# Shaping an antibody to fit thioredoxin

The target is thioredoxin from a Xanthomonadales bacterium, a small protein of a family known for reducing disulfide bonds. The antibody Fv studied here sits against a cluster of its loops and the neighbouring strands and helices.

Target sequence: MSTTTVNTTADFTDFTRSGELVLIDFHASWCGPCKTLAPTVEQLAADFEGRVPVAKLDIEQVPEVAARYAIRSVPTLMLFREGKAVGSVIGVRSRPELKGWISGALAQAG

Starting antibody: VH: EVQLQESGAELVRPGTSVKMSCKAAGYTYKFYFIGWVKQRPGHGLEWIGDIHPSYGVTNYNEKFKGKATLTADTSSSTAYMQLSSLTSEDSALYYCARHYLGSYEGLGYWGQGTLVTVSA VL: DIVMTQSPASLSASVGETVTITCRASENIGFNLTWYQQKQGKSPQLLVYNAKDLAEGVPSRFSGSGSGTQFSLKINSLQPEDFGSYYCQHDSHSTSTFGTGTKLEIK

A model of the two together, with the target as the first chain:
Amino acid sequence: MSTTTVNTTADFTDFTRSGELVLIDFHASWCGPCKTLAPTVEQLAADFEGRVPVAKLDIEQVPEVAARYAIRSVPTLMLFREGKAVGSVIGVRSRPELKGWISGALAQAG
Amino acid sequence: EVQLQESGAELVRPGTSVKMSCKAAGYTYKFYFIGWVKQRPGHGLEWIGDIHPSYGVTNYNEKFKGKATLTADTSSSTAYMQLSSLTSEDSALYYCARHYLGSYEGLGYWGQGTLVTVSA
Amino acid sequence: DIVMTQSPASLSASVGETVTITCRASENIGFNLTWYQQKQGKSPQLLVYNAKDLAEGVPSRFSGSGSGTQFSLKINSLQPEDFGSYYCQHDSHSTSTFGTGTKLEIK
């Protein structure tokens, strides 16, 4: 599996420091569109293996983090650089759109 | 089914404060932000801010900082907005709203609005 | 803050016509653009999210398009019930901004 699961606030803290740029998929078990997006998130994890770690976080399992980052709807993909949120995309998007978004963020880092 | 019930209309004097409520039903209240929107006749919609009811995390439109204070009580599934130092510009219809479940990024559920009239 | 500007501010059209309303963002917002309809005396209702996706129950004569800074809402074959005001909105994780609004009047 190319994605990690964040199950606690401590897991979140550790994960956001596991790379210069990381991606988190905020989702919920009742969210049909989240299930539609899930294969794309796995593909992105593979696309960016070794460059951008990718994780999943259930907003009902880790509600403190969802509140901290103002997750108002799911799915939400959020990029973190050095522990700080630097961008987000809400809703289902295509792999090419998301790949371009992440690649753009990597280019800005350096 | 998601329902948001707002408190009744308020007639208040300039310089005072008012507190209105938004009672939620039909979902697990503690996991979702409740937003607030102002509408004056002829002025469209203005986002005031939102609150996460379990953690009290708030986000405010800069224009409304110092004017609006958002709180929540998870035991009663009720969000509150207090407006302070009222002027005639605060006379408006105030909605509470919540994002739609699933993939929607918009405010899919709206209360009926609380009318505030500030009159000398 | 991001400024959302709609045009036109008001629009008159006849039943059966096709109209287009535009929304311009002051900076690139990707696809994070939502459209609402508000009929007189009613709460706003969600029409389009993700710039192009119809909310549940919205007739297919509505369509959204655009990305980045330029967005459109198109209404094909206007019906009498389409009369009202239309708002775009961008939602970020720290703030949200509504557009200036467009009033659609049936001739």

Every structure and binding outcome here comes from computation rather than experiment. Antibody residues carry H: or L: for the heavy or light chain, while target residues have no prefix. Numbering is sequential along each chain. Each candidate is made from, and compared with, the best design so far, called the working design.

## The CDR1 and CDR3 loops

The first candidate pairs H:G102S with L:F31W, and its predicted binding far surpasses that of the start. L:Trp31 keeps the phenylalanine's contacts with Arg93 and Glu97, and its larger ring also reaches Val89. H:Ser102 trades a backbone hydrogen bond to Val74 for packing against Trp30. Either new contact could contribute, and the pair becomes the working design.

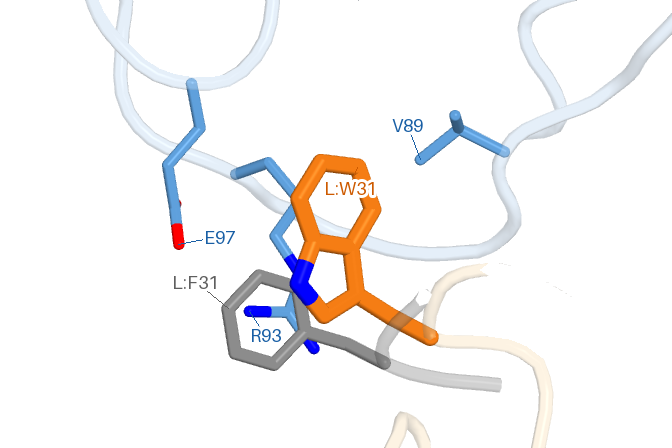
L:F31W beside Val89, Arg93 and Glu97, with the old side chain gray, the new one orange and target residues blue. Only one of the repeated predictions is pictured each time, with dashes for its possible hydrogen bonds; only those that persist from model to model count as bonds in the text.

Once H:F31Y and L:H93P are introduced, binding is expected to decrease. H:Tyr31 only grazes Glu60, where phenylalanine rested against it. Proline gives up the histidine's contact with Met78, and while its backbone bonds to Arg72, that of L:Ser94 stops doing so. The candidate is dropped.

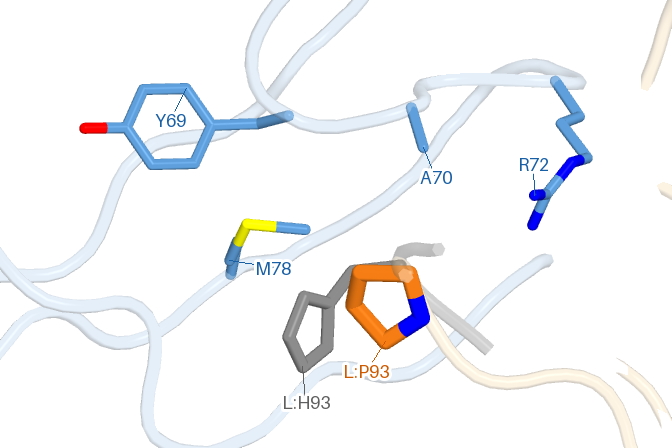
L:H93P with Tyr69, Ala70, Arg72 and Met78.

With H:F31Y and H:Y104E, the antibody likely ranks above the working design. The tyrosine again just brushes Glu60, and neither residue at H:104 holds a steady contact. H:Ser102 gains packing on Val74, but the contacts otherwise explain little. Both mutations are kept.

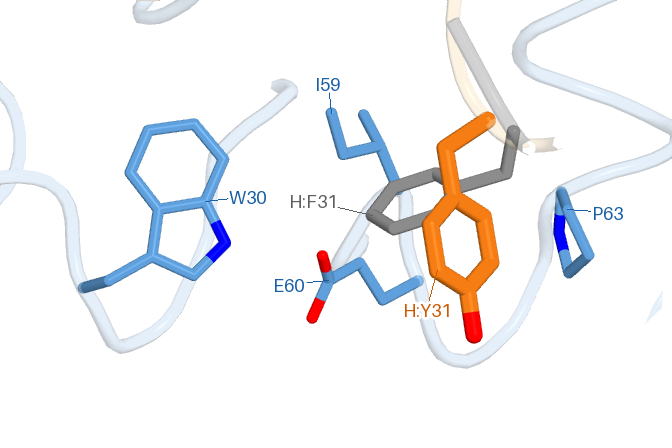
H:F31Y near Trp30, Ile59, Glu60 and Pro63.

Set against the working design, a candidate with H:Y32N, H:E105Y and L:W31E is about equal in computed binding. H:Tyr105 adds contacts with Ser73 and Val74, while H:Asn32 loses Trp30, Ile59 and Glu60. L:Glu31 replaces broad packing with a salt bridge to Arg93, close to the like charge of Glu97. Gains and losses may cancel, and nothing is kept.

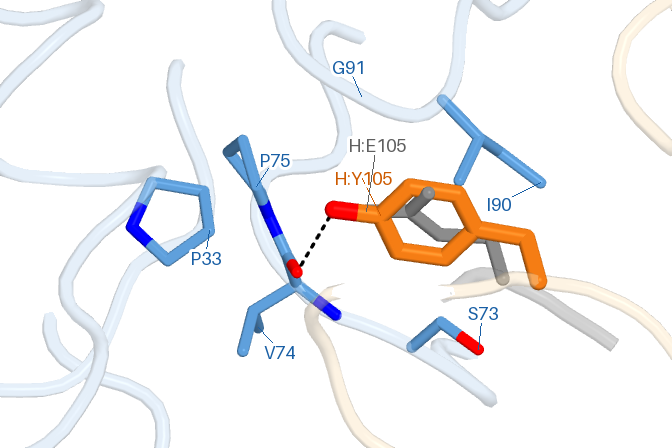
H:E105Y among Ser73, Val74, Ile90 and Gly91.

## Arg72 and its surroundings

For H:Y55H with L:D91N, the model expects binding to fall sharply. Histidine preserves the tyrosine's contacts with Pro63, Glu64 and Ala67. Neutral asparagine, however, cannot keep the salt bridge that L:Asp91 makes to Arg72 in the working design. That is a plausible cause, though not an isolated one, and the pair is discarded.

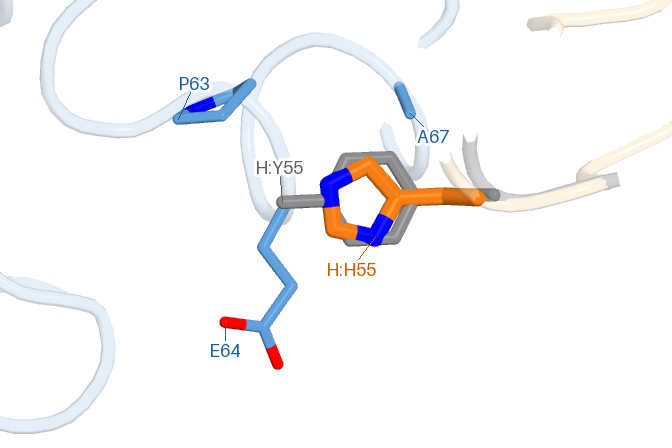
H:Y55H beside Pro63, Glu64 and Ala67.

Combining H:Y32W, L:W31Q and L:N32D gives predicted binding that trails the working design by a wide margin. The original residues touch Trp30, Val89 and the backbone of Ser88 and Ile90, among others. The candidate cannot be placed reliably on the target, so its contacts are unknown, and it is set aside.

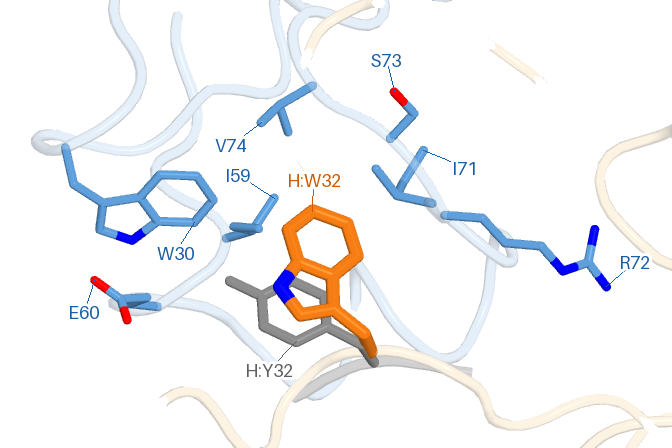
H:Y32W with Trp30, Ile59, Glu60 and Arg72.

After H:H52Q, H:H99D and H:S102M, binding is expected to decrease. H:Asp99 lies against Arg72 as histidine did, forming no salt bridge despite its charge. H:Gln52 nearly loses Ala67, and H:Met102 exchanges Val74 for Trp30. Hydrogen bonds from L:Asn32 to Ile90 and L:Ser92 to Arg72 also disappear. The working design stands.

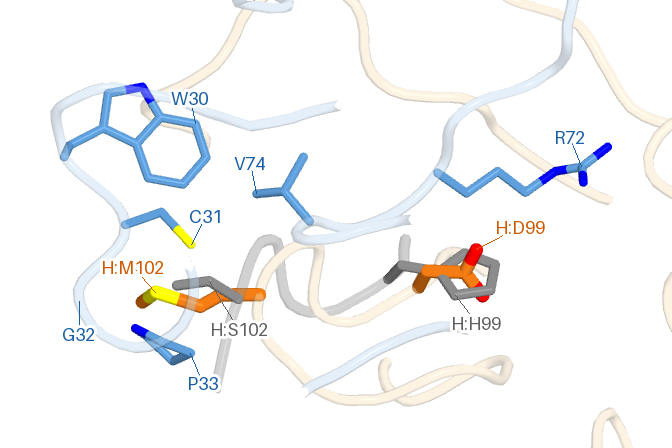
H:S102M and H:H99D with Trp30, Cys31, Pro33, Arg72 and Val74.

## The helices at Trp101 and Ala67

With L:G30L alone, the antibody likely ranks above the working design. Glycine had no steady contact, whereas leucine settles against Trp101, which L:Trp31 now releases. A hydrophobic side chain here probably covers that aromatic ring more effectively. The leucine is carried forward.

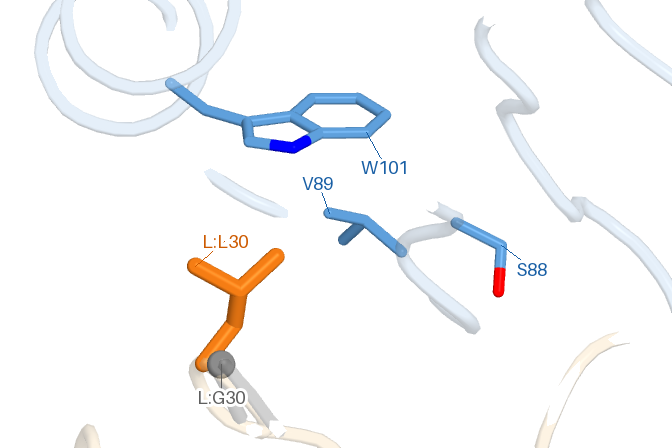
L:G30L beside Ser88, Val89 and Trp101.

The H:H52I and H:Y55R candidate is compared next, and its modelled binding is far inferior. Isoleucine still meets Ala67, but arginine retains only Pro63 of the tyrosine's partners, and H:Phe33 also loses Ala67. A flat ring may suit this helix face better than a flexible, charged chain. Neither mutation is kept.

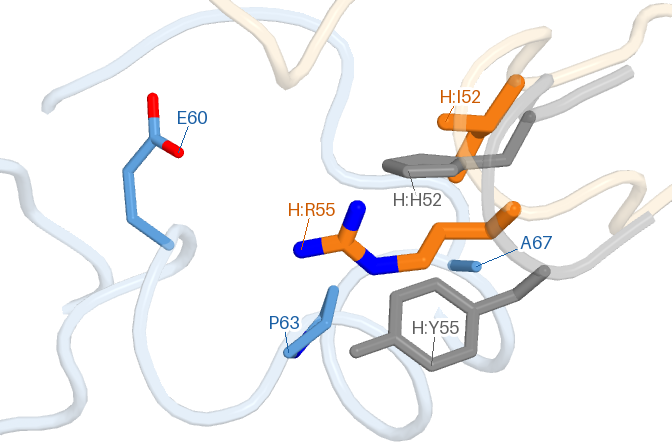
H:Y55R and H:H52I near Glu60, Pro63 and Ala67, with the old antibody laid onto the new pose.

## The loop at Arg72 and the strand at Ile90

For H:S103G, H:E105S and L:S94A, the model expects binding to rise. The smaller residues largely preserve the old contacts: H:Ser105 meets Ile90, and the L:Ala94 backbone bonds to Arg72. Nearby, H:Ser102 gains Trp30, and L:His93 trades packing for a backbone bond to Arg72. Less bulk may let the loops settle differently. All three join the working design.

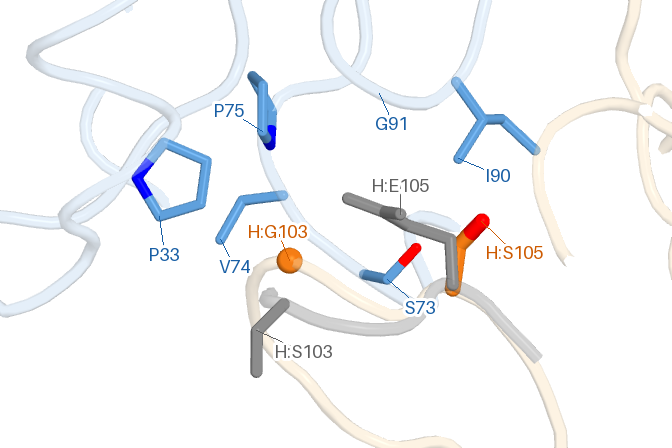
H:E105S and H:S103G with Pro33, Ser73, Val74 and Ile90.

Predicted binding of the H:F33L and L:S92A candidate lags far behind the working design. H:Phe33 had spanned Ala67, Ala70, Ile71 and Arg72, and the L:Ser92 backbone had bonded to Ser88. Losing the ring may be costly, but no dependable structure emerges to show it. The pair is dropped.

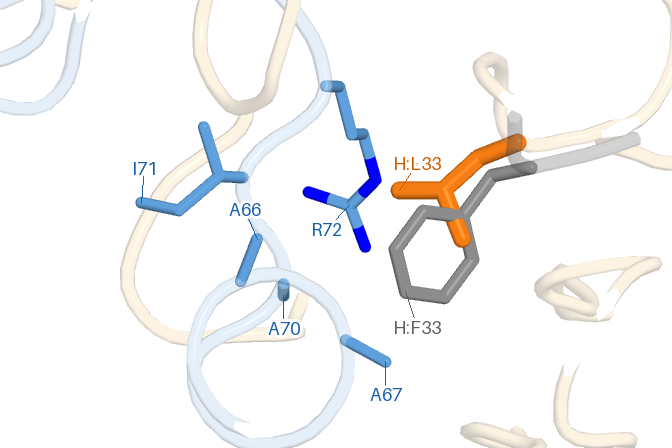
H:F33L laid onto the earlier design's pose, beside Ala67, Ala70, Ile71 and Arg72.

Once H:D50S is made on its own, binding is expected to decrease greatly. The aspartate's salt bridge to Arg72 becomes a simple hydrogen bond. L:Asp91 picks up a salt bridge to the same arginine without making up the loss, which suggests that the placement of the charge matters. H:Asp50 stays.

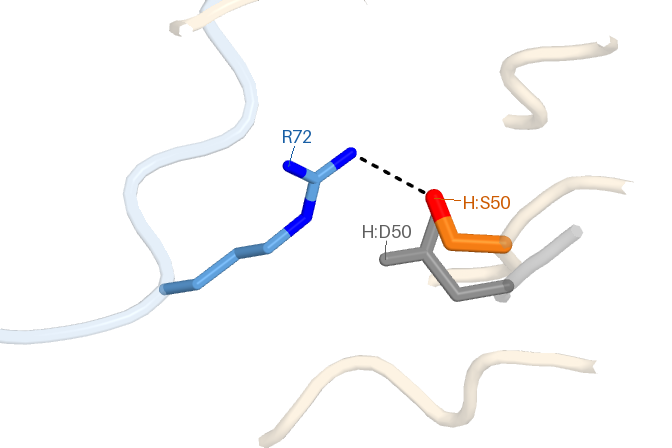
H:D50S beside Arg72.

With H:G108A, L:W31F and L:D91E, the antibody likely ranks below the working design. The smaller ring at L:31 no longer reaches Glu97, and L:Asn32 loses its hold on Ile90, either of which may hurt. L:Glu91 only skims Arg72, much as aspartate did, and H:108 still has no steady contact. None is retained.

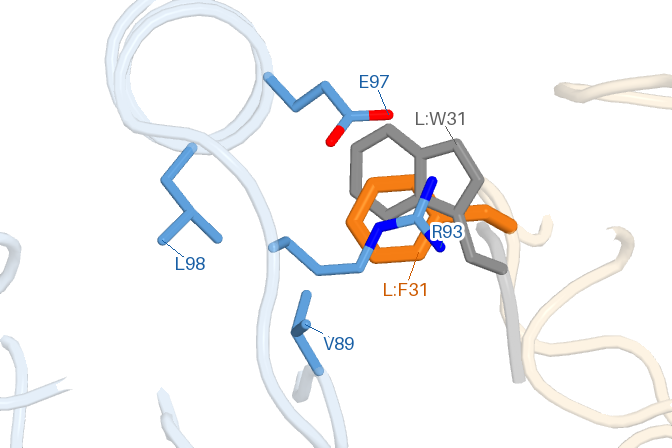
L:W31F with Val89, Arg93, Glu97 and Leu98.

## The Arg93 patch and the tip of CDR-H3

A candidate carrying H:S102V, L:L30R and L:K52D is set against the working design, and its computed binding is superior. L:Asp52 turns a like-charge encounter with Arg93 into a salt bridge. L:Arg30 keeps Trp101, adds Val89 and bonds to the Ser88 backbone, while H:Val102 touches Pro33 as well as Trp30. Each could help, and they go forward together.

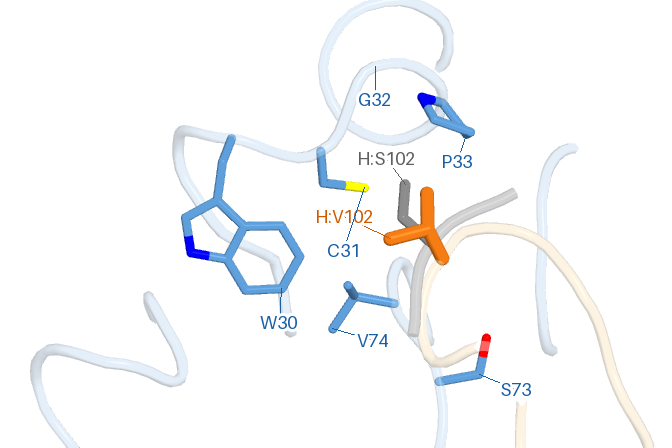
H:S102V among Trp30, Cys31, Pro33 and Val74.

For H:K30Y with L:W31M, the model expects a steep fall in binding. Neither residue at H:30 has a steady contact. Methionine stays with Arg93 but loses Val89 and Glu97, perhaps for want of tryptophan's broad face, and hydrogen bonds to Ser73 and Ser88 vanish elsewhere. The working design is unchanged.

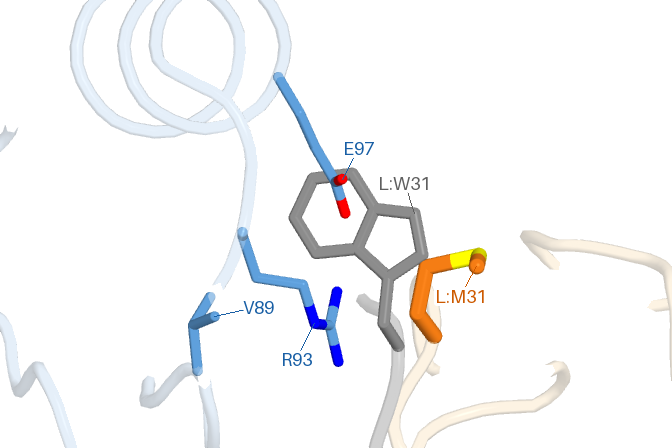
L:W31M beside Val89, Arg93 and Glu97.

Modelled binding with H:V57T, H:G103A and H:E104L falls far short of the working design. H:Val57 had rested on Ala67, while the H:Gly103 and H:Glu104 backbones bonded to Val74 and Ser73. The new arrangement is too uncertain to reveal a cause, and the candidate is discarded.

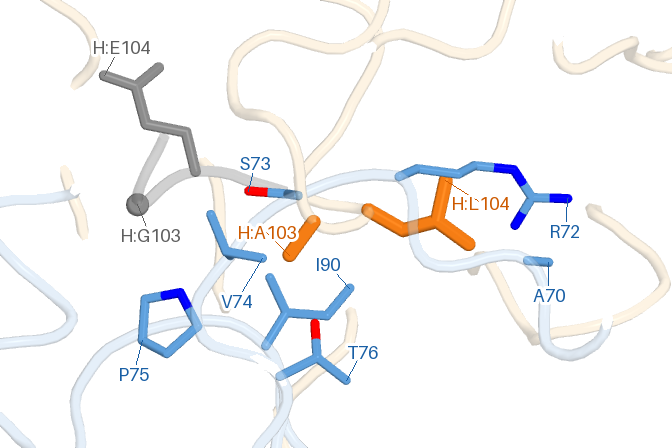
H:G103A and H:E104L laid onto the earlier design's pose, near Arg72, Ser73, Val74 and Ile90.

Once H:K30T and H:S105G are in place, binding is expected to stay about level. H:30 still makes no steady contact. Glycine loosens the serine's contact with Ile90, while H:Val102 gains Cys31, possibly offsetting it. Neither mutation is adopted.

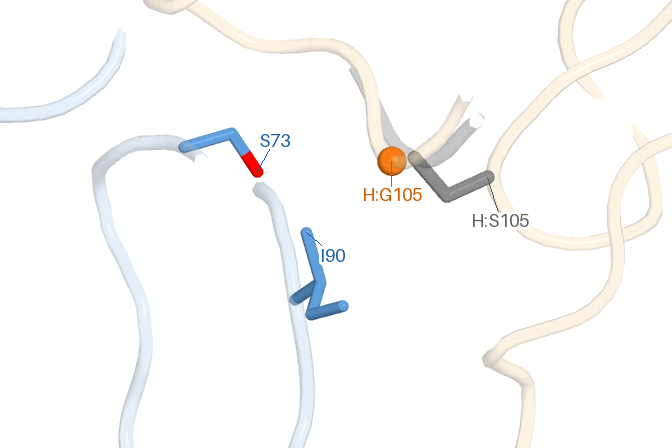
H:S105G beside Ser73 and Ile90.

## The whole interface

The best design overall is the one that added H:S102V, L:L30R and L:K52D. It is predicted to bind far better than the start, with a confidently modelled interface. Relative to the start, it carries H:F31Y, H:G102V, H:S103G, H:Y104E, H:E105S, L:G30R, L:F31W, L:K52D and L:S94A.

Final antibody: VH: EVQLQESGAELVRPGTSVKMSCKAAGYTYKYYFIGWVKQRPGHGLEWIGDIHPSYGVTNYNEKFKGKATLTADTSSSTAYMQLSSLTSEDSALYYCARHYLVGESGLGYWGQGTLVTVSA VL: DIVMTQSPASLSASVGETVTITCRASENIRWNLTWYQQKQGKSPQLLVYNADDLAEGVPSRFSGSGSGTQFSLKINSLQPEDFGSYYCQHDSHATSTFGTGTKLEIK

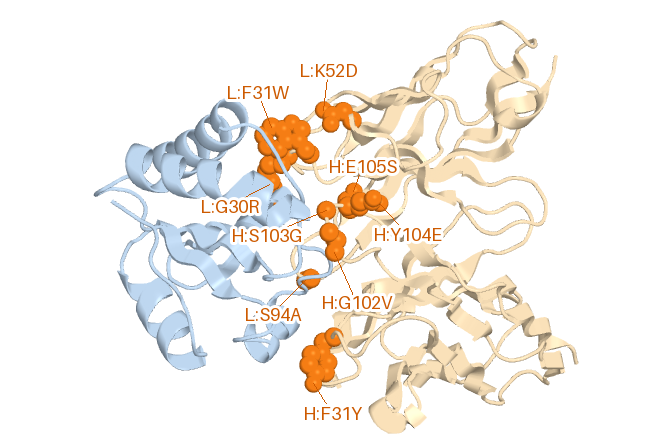
The final complex, with the target pale blue, the antibody pale orange and side chains that differ from the start as orange spheres.

The predictions favor an acidic partner for both Arg72 and Arg93, supplied by H:Asp50 and L:Asp52 respectively. They favor aromatic rings at H:33 and H:55 around Ala67, tryptophan at L:31 across Val89, Arg93 and Glu97, and a side chain at L:30 long enough to reach Trp101. In CDR-H3, they favor hydrophobic H:Leu101 and H:Val102 against Trp30, small residues at H:103 and H:105, and backbone hydrogen bonds to Ser73 and Val74. Only H:50 and L:30 were varied alone, so the other preferences are less certain.

The clearest change to avoid is removing the charge at H:50. Replacing H:Phe33, H:Tyr55 or L:Trp31 also looks risky, since every candidate that does so loses predicted binding, apart from one that stays level with glutamate at L:31 facing Arg93.